Biochemist: The target is a plant protein with a bifunctional inhibitor/lipid transfer protein/seed storage helical domain. Its sequence is: MTSKLQTLMWVVFLVTLGEALKPGLSQACPTSYYSALMQLLPCRQAVGPFSPLPPSEACCVVVKSLGQPCLCSIINGPPISGVDRSMAMLLPAKCAANFGPCTPEA

The starting binder is an antibody Fv: VH: QVQLVQSGAEVKKPGSSVKVSCKASGDTKLIYVASWVRQAPGQGLEWMGGINLLNGKANYAPKFQDTVTITADKSTNTVYMEMRSLRSEDTAVYYCASYYFDLKERRLKNPWGQGTLVTVSS VL: QSALTQPASVSGSPGQSITISCTGTSSDVEDYDYISWYQQHPGKAPKLMIFDVSKRPSGVSNRFSGSKSGNTASLTISGLQVEDEADYYCSSYNIEKETVVFGGGTKLTVL

Predicted starting complex, target first:
Amino acid sequence: MTSKLQTLMWVVFLVTLGEALKPGLSQACPTSYYSALMQLLPCRQAVGPFSPLPPSEACCVVVKSLGQPCLCSIINGPPISGVDRSMAMLLPAKCAANFGPCTPEA
Amino acid sequence: QVQLVQSGAEVKKPGSSVKVSCKASGDTKLIYVASWVRQAPGQGLEWMGGINLLNGKANYAPKFQDTVTITADKSTNTVYMEMRSLRSEDTAVYYCASYYFDLKERRLKNPWGQGTLVTVSS
Amino acid sequence: QSALTQPASVSGSPGQSITISCTGTSSDVEDYDYISWYQQHPGKAPKLMIFDVSKRPSGVSNRFSGSKSGNTASLTISGLQVEDEADYYCSSYNIEKETVVFGGGTKLTVL
């Protein structure tokens, strides 16, 4: 009887503790933040600060699959070598992703 | 659509400077990079440098890094290329070019200006 | 000179197919995946014909096609027409250097 109550209290504690320790912004991605960032490697040609190139089809498949919360958290996150933030913010429009642009204030 | 119109032809003396303008008209909020490309008489195309129109940063081919400055004025949708210490071998047609993505057509567009002849002679 | 090498000239007759090559040096460029091709008629600005190796912008005839093998890109013009007589330039964007280079150009003559 007391062990069932202690077990329930432990389960509630672990669930609440787990949620408190999770990074909120990184949870916007379908996969881990790092995995999502690595999937975006095909976008590299289109996000260089002086690149004239449009995103490849492979890039746009990833942009659409990651979605706005994930993509925008990556773009607005820490600086990425070889990536211009302003160029990267054009990816959803260039890829015809069915979501709005990222806000630069993030 | 975006159209690029450049300033008129110039005749300069060696050692002077020239500043060529390139004004964009149309849906200019879609353009993201502009480039300057020159072509000496009877010669090929030579990339001089470019500018990121979103953040205003410019990059140059090594040959031009010490003599060329590329700038943009967002309020007038105009890109500038200034070349200093002109020599006779700088006689060329100077083109501006840009890239934008047409959202209706879902296509890359690459408008070019009409070119500006700069003649450097004593 | 240019890091991209093109033949100085090529020629063909109306209705034939011709190919213009564009070869990068292995020492300066390991990746010419981002090749573009421009057509330039005398006294006119260049026109983008092919980007990203093989893609056509809207308004460019499907007679123009591009391909790549190793460090050599090729522009093929099928069903050659008199108005195809022009200078053709390849160009490459280098992601790491953030620079653009042009090939030396190829004069296409239609006989």
């Amino acid at each position: 009887m007391t062990s069932k109550l202690q077990t329930l209290m432990w389960v509630v504690f672990l669930v609440t503790l787990g949620e408190a320790l999770k990074p909120g912004l990184s949870q916007a991605c379908p996969t881990s933040y790092y995995s999502a960032l690595m999937q975006l490697l095909p976008c590299r040609q289109a996000v260089g600060p002086f690149s004239p190139l449009p995103p490849s089809e492979a890039c746009c498949v990833v942009v659409k699959s990651l979605g706005q919360p994930c993509l925008c958290s990556i773009i607005n996150g820490p600086p990425i070598s070889g990536v211009d933030r302003s160029m990267a913010m054009l990816l959803p429009a260039k890829c015809a992703a069915n979501f709005g642009p990222c806000t630069p204030e993030a | 659509q975006v159209q690029l119109v450049q300033s008129g032809a110039e005749v300069k003396k060696p050692g002077s400077s020239v500043k060529v303008s390139c004004k964009a008209s149309g849906d200019t909020k879609l353009i993201y990079v502009a480039s300057w490309v020159r072509q000496a008489p009877g010669q090929g195309l030579e990339w001089m440098g470019g500018i990121n129109l979103l953040n205003g940063k410019a990059n140059y081919a090594p040959k031009f890094q010490d003599t060329v400055t590329i700038t943009a004025d967002k309020s007038t949708n105009t890109v500038y290329m200034e070349m200093r210490s002109l020599r006779s071998e700088d006689t060329a047609v100077y083109y501006c070019a840009s890239y934008y993505f047409d959202l209706k057509e879902r296509r890359l567009k690459n408008p070019w200006g009409q070119g500006t002849l700069v003649t450097v002679s004593s | 000179q240019s890091a991209l090498t093109q033949p100085a000239s090529v020629s063909g007759s109306p209705g034939q197919s011709i190919t213009i090559s564009c070869t990068g040096t292995s020492s300066d460029v390991e990746d010419y995946d981002y090749i573009s091709w421009y057509q330039q008629h005398p006294g006119k600005a260049p026109k983008l014909m092919i980007f990203d190796v093989s893609k056509r912008p809207s308004g460019v005839s499907n007679r123009f096609s591009g391909s790549k093998s190793g460090n050599t890109a090729s522009l093929t013009i099928s069903g050659l027409q008199v108005e195809d007589e022009a200078d053709y330039y390849c160009s490459s964007y280098n992601i790491e250097k953030e620079t653009v280079v042009f090939g030396g150009g190829t004069k296409l003559t239609v006989l």

Where do they meet?

Structural biologist: On the target, the site combines a proline-rich loop, Gly48 to Ser56, with Arg44 and Gln45 just before it and a mostly helical stretch from Asp84 to Ala96. I call the binder's heavy and light chains HC and LC, numbering each sequentially. The structures and the effects on binding are a prediction model's presumably reasonable guesses, and none is measured.

Biochemist: What does LC Glu98Tyr do?

Structural biologist: It ranks far worse than the starting sequence. Glu98, in CDR-L3, lies against the target's Pro49 and Phe50. With tyrosine there is no reliable pose, so a poor fit of the ring is only a guess.

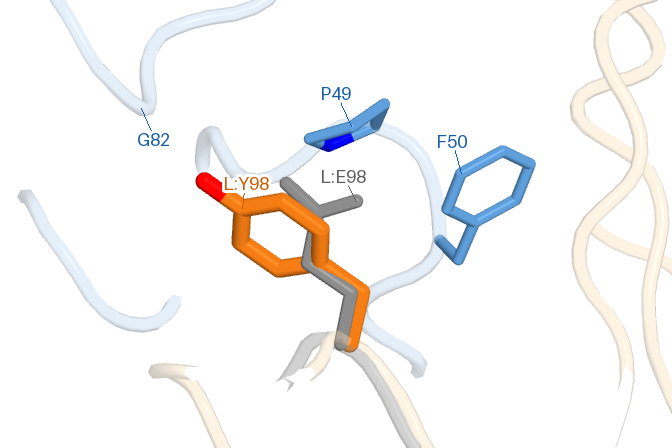
LC Glu98Tyr overlaid on the earlier pose near target Pro49 and Phe50, with the old side chain gray, the new one orange and the target blue. Only one of the repeated predictions is pictured each time, with dashes for its possible hydrogen bonds; a bond that most other predictions lack is treated as absent in the text.

Biochemist: And HC Leu54Tyr, in CDR-H2?

Structural biologist: Predicted affinity falls steeply. Leucine rests on the target's helix at Ser86, Met87 and Leu90, a largely nonpolar patch. Tyrosine may be too long and polar for it, but this pose is also too uncertain to say.

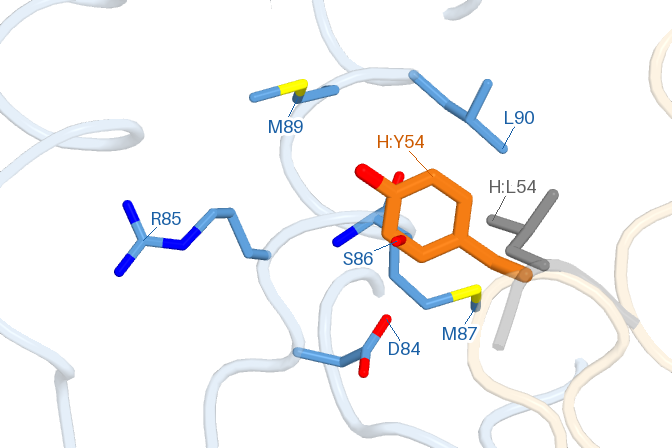
HC Leu54Tyr overlaid on the earlier pose near target Ser86, Met87 and Leu90.

Biochemist: What about LC Tyr34Ser, in CDR-L1?

Structural biologist: That design is predicted to bind better and becomes the parent sequence. Tyrosine packs against target Gln45 and Leu53, which serine only grazes, but the backbone of neighboring LC Asp33 now hydrogen-bonds to Gln45. Removing the ring may let the loop settle closer. Elsewhere, HC Tyr32 gains packing on target Pro52, while LC Glu98 leaves Phe50.

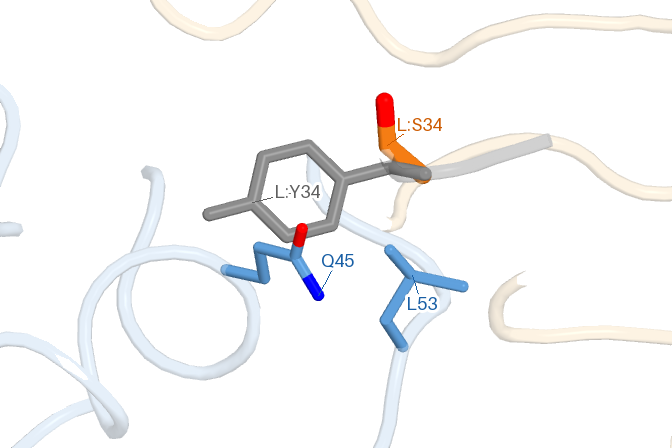
LC Tyr34Ser beside target Gln45 and Leu53, with the old binder overlaid on the new pose.

Biochemist: How does HC Val33Ile/Ala58Thr compare with that parent?

Structural biologist: It ranks better, and both mutations are kept. In CDR-H1, valine touches target Phe50, and the longer isoleucine reaches Pro52 too, plausibly filling nonpolar space. Position 58 only brushes Phe50 either way. HC Asn55 also gains a hydrogen bond to target Ser86, and other contacts shift, so neither mutation can take sole credit.

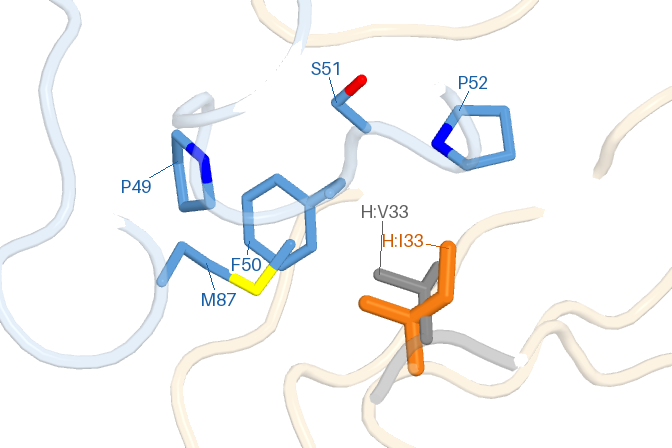
HC Val33Ile beside target Phe50, Pro52 and Met87.

Biochemist: Next door, what happens with HC Tyr32Glu?

Structural biologist: Predicted affinity rises, giving a new parent sequence. Tyrosine lies across target Met87, Leu90 and Lys94. Glutamate gives up Met87, keeps Leu90 and forms a salt bridge with Lys94. Pairing that positive charge seems to be worth more than the ring's broader packing.

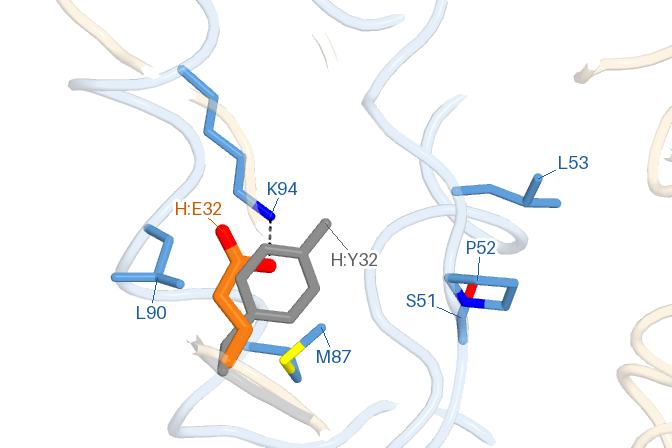
HC Tyr32Glu with target Met87, Leu90 and Lys94.

Biochemist: Then HC Thr58Ile with LC Tyr32Asp/Asp52Met?

Structural biologist: The combination is expected to be a stronger binder, and all three carry forward. In CDR-L2, Asp52 hydrogen-bonds to target Gln45, whereas methionine lies along Leu53, Pro54 and Ser56, a mostly nonpolar surface suited to its flexible chain. LC position 32 trades packing on target Arg44 for a faint touch of Gln45, HC position 58 stays marginal, and LC Glu98 regains Phe50. Methionine is a tempting explanation, but it is never tested alone.

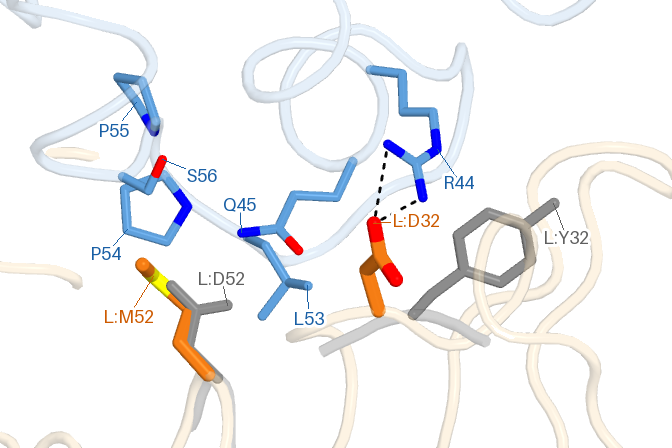
LC Asp52Met and Tyr32Asp near target Arg44, Gln45, Leu53, Pro54 and Ser56.

Biochemist: What does LC Glu98Tyr do in this background?

Structural biologist: It is predicted to bind far worse than the parent sequence. This time there is a pose: tyrosine keeps target Pro49 but exchanges Phe50 for Gly82. HC Asn52 loses its hydrogen bond to the Pro49 backbone, and HC Leu54 loses target Met87. The ring appears to unsettle CDR-H2, and small gains elsewhere do not compensate.

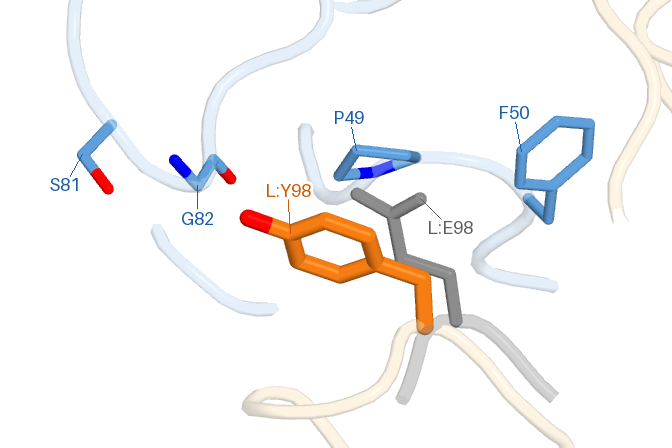
LC Glu98Tyr near target Pro49, Phe50 and Gly82.

Biochemist: And LC Asp32Tyr/Tyr93Phe/Glu98Val?

Structural biologist: That design ranks far worse. The restored Tyr32 hardly reaches target Arg44. In CDR-L3, Phe93 keeps the target's Phe50, Ser51 and Pro52 but loses Gly48, Val98 keeps Phe50 but loses Pro49, and Ile95 comes off Arg44. A loosened CDR-L3 could explain it, though the blame cannot be divided among the mutations.

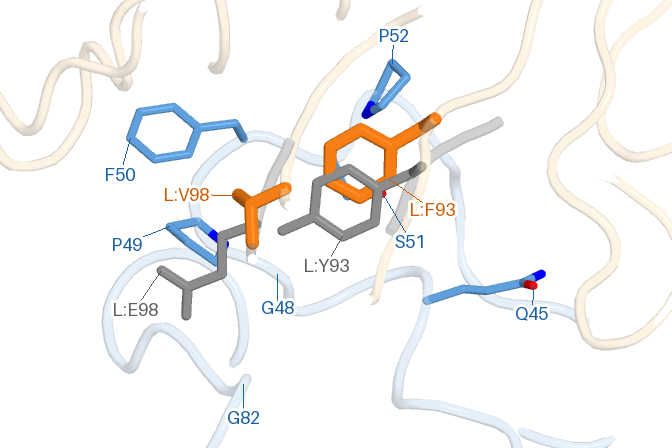
LC Tyr93Phe and Glu98Val along target Gly48 to Pro52.

Biochemist: What about HC Asn55Asp, in CDR-H2?

Structural biologist: It ranks about level, so the parent sequence stays. Asparagine hydrogen-bonds to target Asp84 and Ser86. Aspartate keeps the packing on Ser86 but loses those bonds and puts a negative charge near Asp84. I would expect a penalty, and the contacts do not clearly explain its absence, although LC Asp31 gains a hydrogen bond to target Ser3.

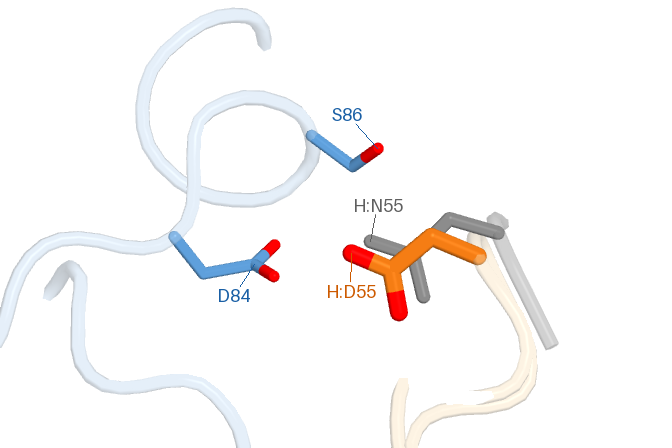
HC Asn55Asp beside target Asp84 and Ser86.

Biochemist: And HC Ile58Val?

Structural biologist: Predicted affinity is essentially unchanged, and isoleucine stays. Both side chains only skim target Phe50, so one methyl group probably matters little here.

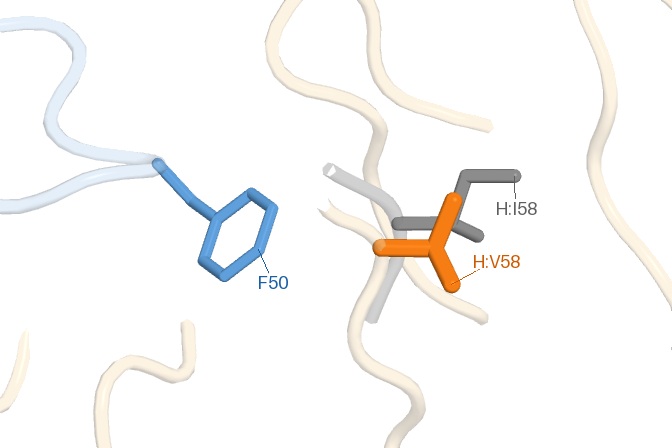
HC Ile58Val near target Phe50.

Biochemist: How does LC Tyr93Thr fare?

Structural biologist: It is predicted to weaken binding. Tyrosine spans the target's Gly48, Phe50, Ser51 and Pro52, while threonine reaches only Ser51. A broad aromatic face suits that loop, and a short side chain presumably leaves it uncovered.

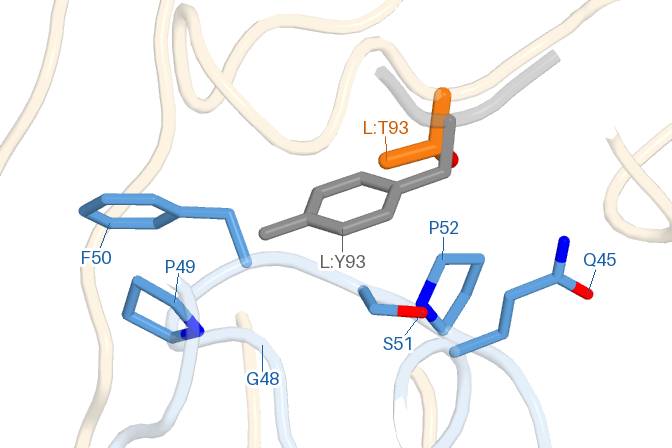
LC Tyr93Thr beside target Gly48, Phe50, Ser51 and Pro52.

Biochemist: What about HC Arg106Pro, in CDR-H3?

Structural biologist: We would expect a weaker binder. Arginine hydrogen-bonds to the backbone of target Ala93 and Lys94 and leans on Ala96. Carbonyls near the end of a helix are good partners for its guanidinium group. Proline has no donor and makes no lasting contact, which probably accounts for the loss.

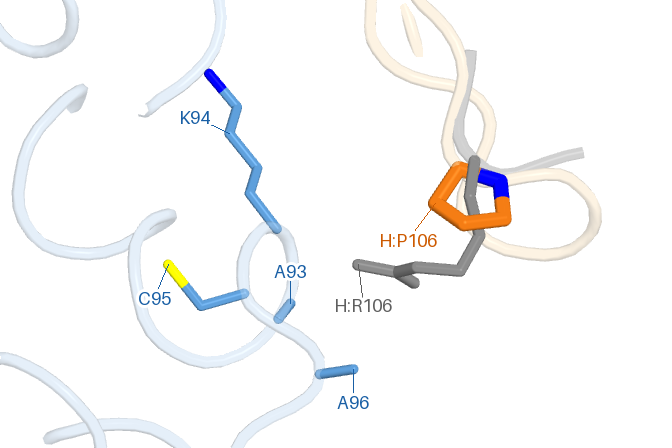
HC Arg106Pro near target Ala93, Lys94 and Ala96.

Biochemist: And HC Asn52Val/Lys57Met with LC Asp32Thr?

Structural biologist: Predicted affinity drops sharply. Valine packs on target Pro49, Phe50 and Met87 but cannot make asparagine's hydrogen bond to the Pro49 backbone. Methionine keeps Pro49 while losing lysine's contact with Phe50 and its salt bridge to target Asp84. Threonine gains a hydrogen bond to Gln45. Along with lost packing at HC Leu54 and LC Tyr93, the missing polar links are likely causes, though none is isolated.

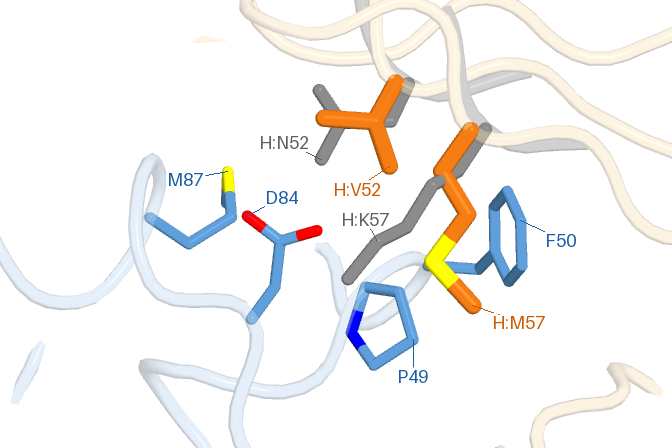
HC Asn52Val and Lys57Met with target Pro49, Phe50, Asp84 and Met87.

Biochemist: What does LC Ser34Gly do?

Structural biologist: It ranks much like the parent sequence, which is retained. Glycine, like serine, scarcely meets target Gln45 and Leu53. That suggests serine's advantage over tyrosine comes from its small size rather than its hydroxyl.

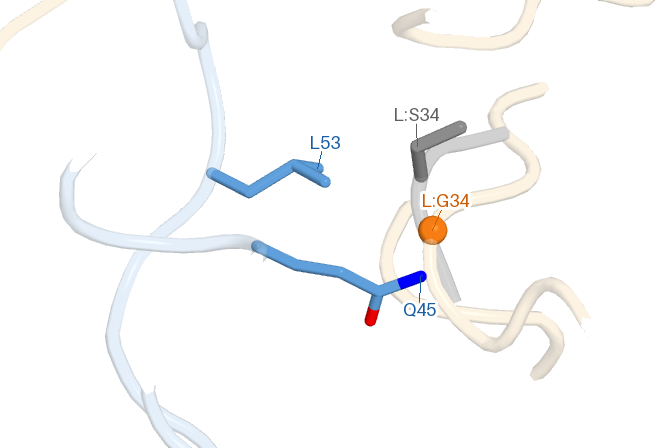
LC Ser34Gly near target Gln45 and Leu53.

Biochemist: And HC Asn59Phe, in CDR-H2?

Structural biologist: This one is predicted to bind worse. Both residues pack on target Phe50, but with phenylalanine LC Glu98 loses Phe50 and LC Tyr93 loses Gly48. The added ring may crowd CDR-L3 where the two chains share the target's loop.

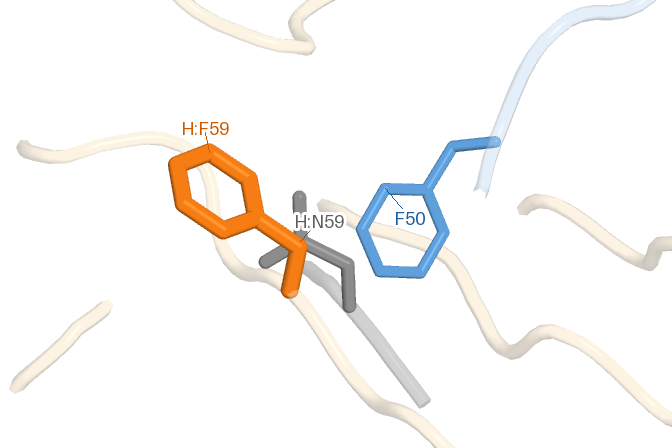
HC Asn59Phe beside target Phe50.

Biochemist: How about HC Asn55Arg with LC Val29Gln/Ser34Met?

Structural biologist: It ranks worse. Arginine still touches target Ser86, but loses asparagine's hydrogen bonds and sits near the target's Arg85, a like charge. Methionine restores packing on target Gln45 and Leu53, putting bulk back where tyrosine once was. Position 29 stays off the target. The arginine or the methionine could be responsible, but this design cannot separate the three changes.

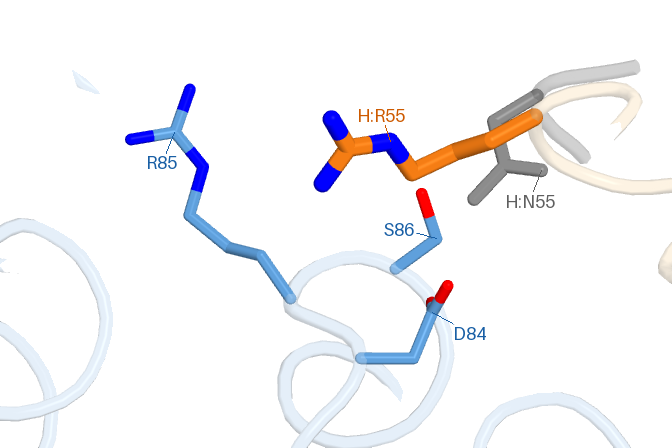
HC Asn55Arg near target Asp84, Arg85 and Ser86.

Biochemist: And HC Asn55Tyr?

Structural biologist: It is predicted to weaken binding greatly. Tyrosine keeps the contact with target Ser86 but hydrogen-bonds to neither it nor Asp84. Since aspartate loses those bonds at no apparent cost, the likelier trouble is a bulky ring in a small polar niche.

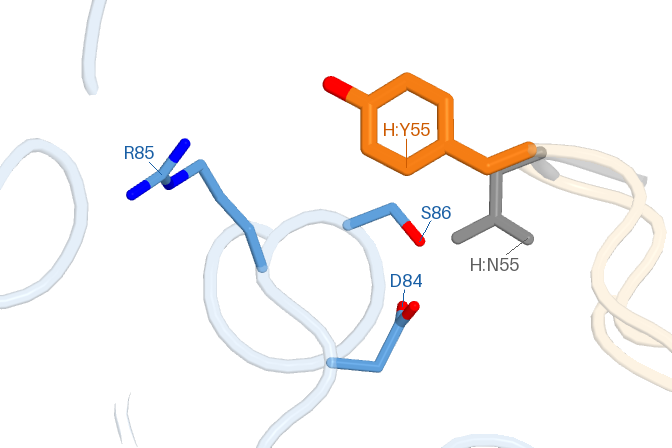
HC Asn55Tyr beside target Asp84, Arg85 and Ser86.

Biochemist: Which design comes out best overall?

Structural biologist: The parent sequence formed by HC Thr58Ile with LC Tyr32Asp/Asp52Met. Relative to the start, it carries HC Tyr32Glu/Val33Ile/Ala58Ile and LC Tyr32Asp/Tyr34Ser/Asp52Met. It ranks far better than the start, with a confidently predicted interface. Its sequence is: VH: QVQLVQSGAEVKKPGSSVKVSCKASGDTKLIEIASWVRQAPGQGLEWMGGINLLNGKINYAPKFQDTVTITADKSTNTVYMEMRSLRSEDTAVYYCASYYFDLKERRLKNPWGQGTLVTVSS VL: QSALTQPASVSGSPGQSITISCTGTSSDVEDDDSISWYQQHPGKAPKLMIFMVSKRPSGVSNRFSGSKSGNTASLTISGLQVEDEADYYCSSYNIEKETVVFGGGTKLTVL

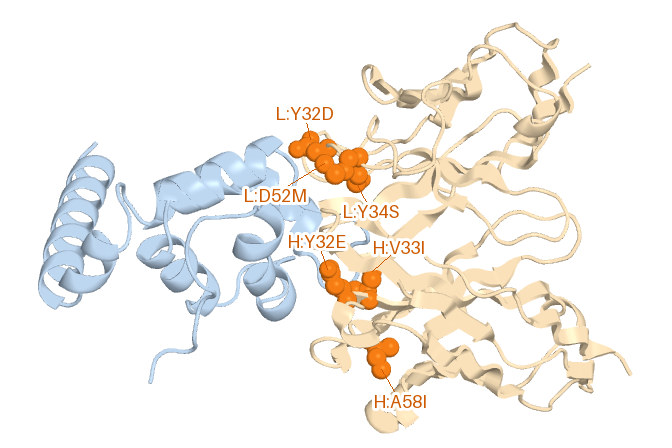
The whole final complex, with the target pale blue, the binder pale orange and side chains that differ from the start as orange spheres.

Biochemist: So what does this target want from a binder?

Structural biologist: The predictions favor close packing over its proline-rich loop. That means a broad aromatic at LC 93 and glutamate at LC 98 against Pro49 and Phe50. Isoleucine at HC 33 and methionine at LC 52 add nonpolar cover, though each arrives with other mutations. HC Tyr99, Phe101 and Leu108 and LC Phe51 also cover the target's prolines, but are never varied.

Along the target's helix, they favor leucine at HC 54 on Met87 and Leu90, an acid at HC 32 facing Lys94, and arginine at HC 106 bonding to the backbone. HC Asn52 and Lys57 look worth keeping for their links to the Pro49 backbone and Asp84. HC 55 does best with a compact polar side chain, and LC 34 with a small one, while HC 58 accepts isoleucine or valine alike.

They argue against adding aromatic rings at HC 54, 55 and 59 or LC 98, against giving up the long reach of LC Tyr93 or HC Arg106, and, more tentatively, against trading the polar links of CDR-H2 for hydrophobic contact.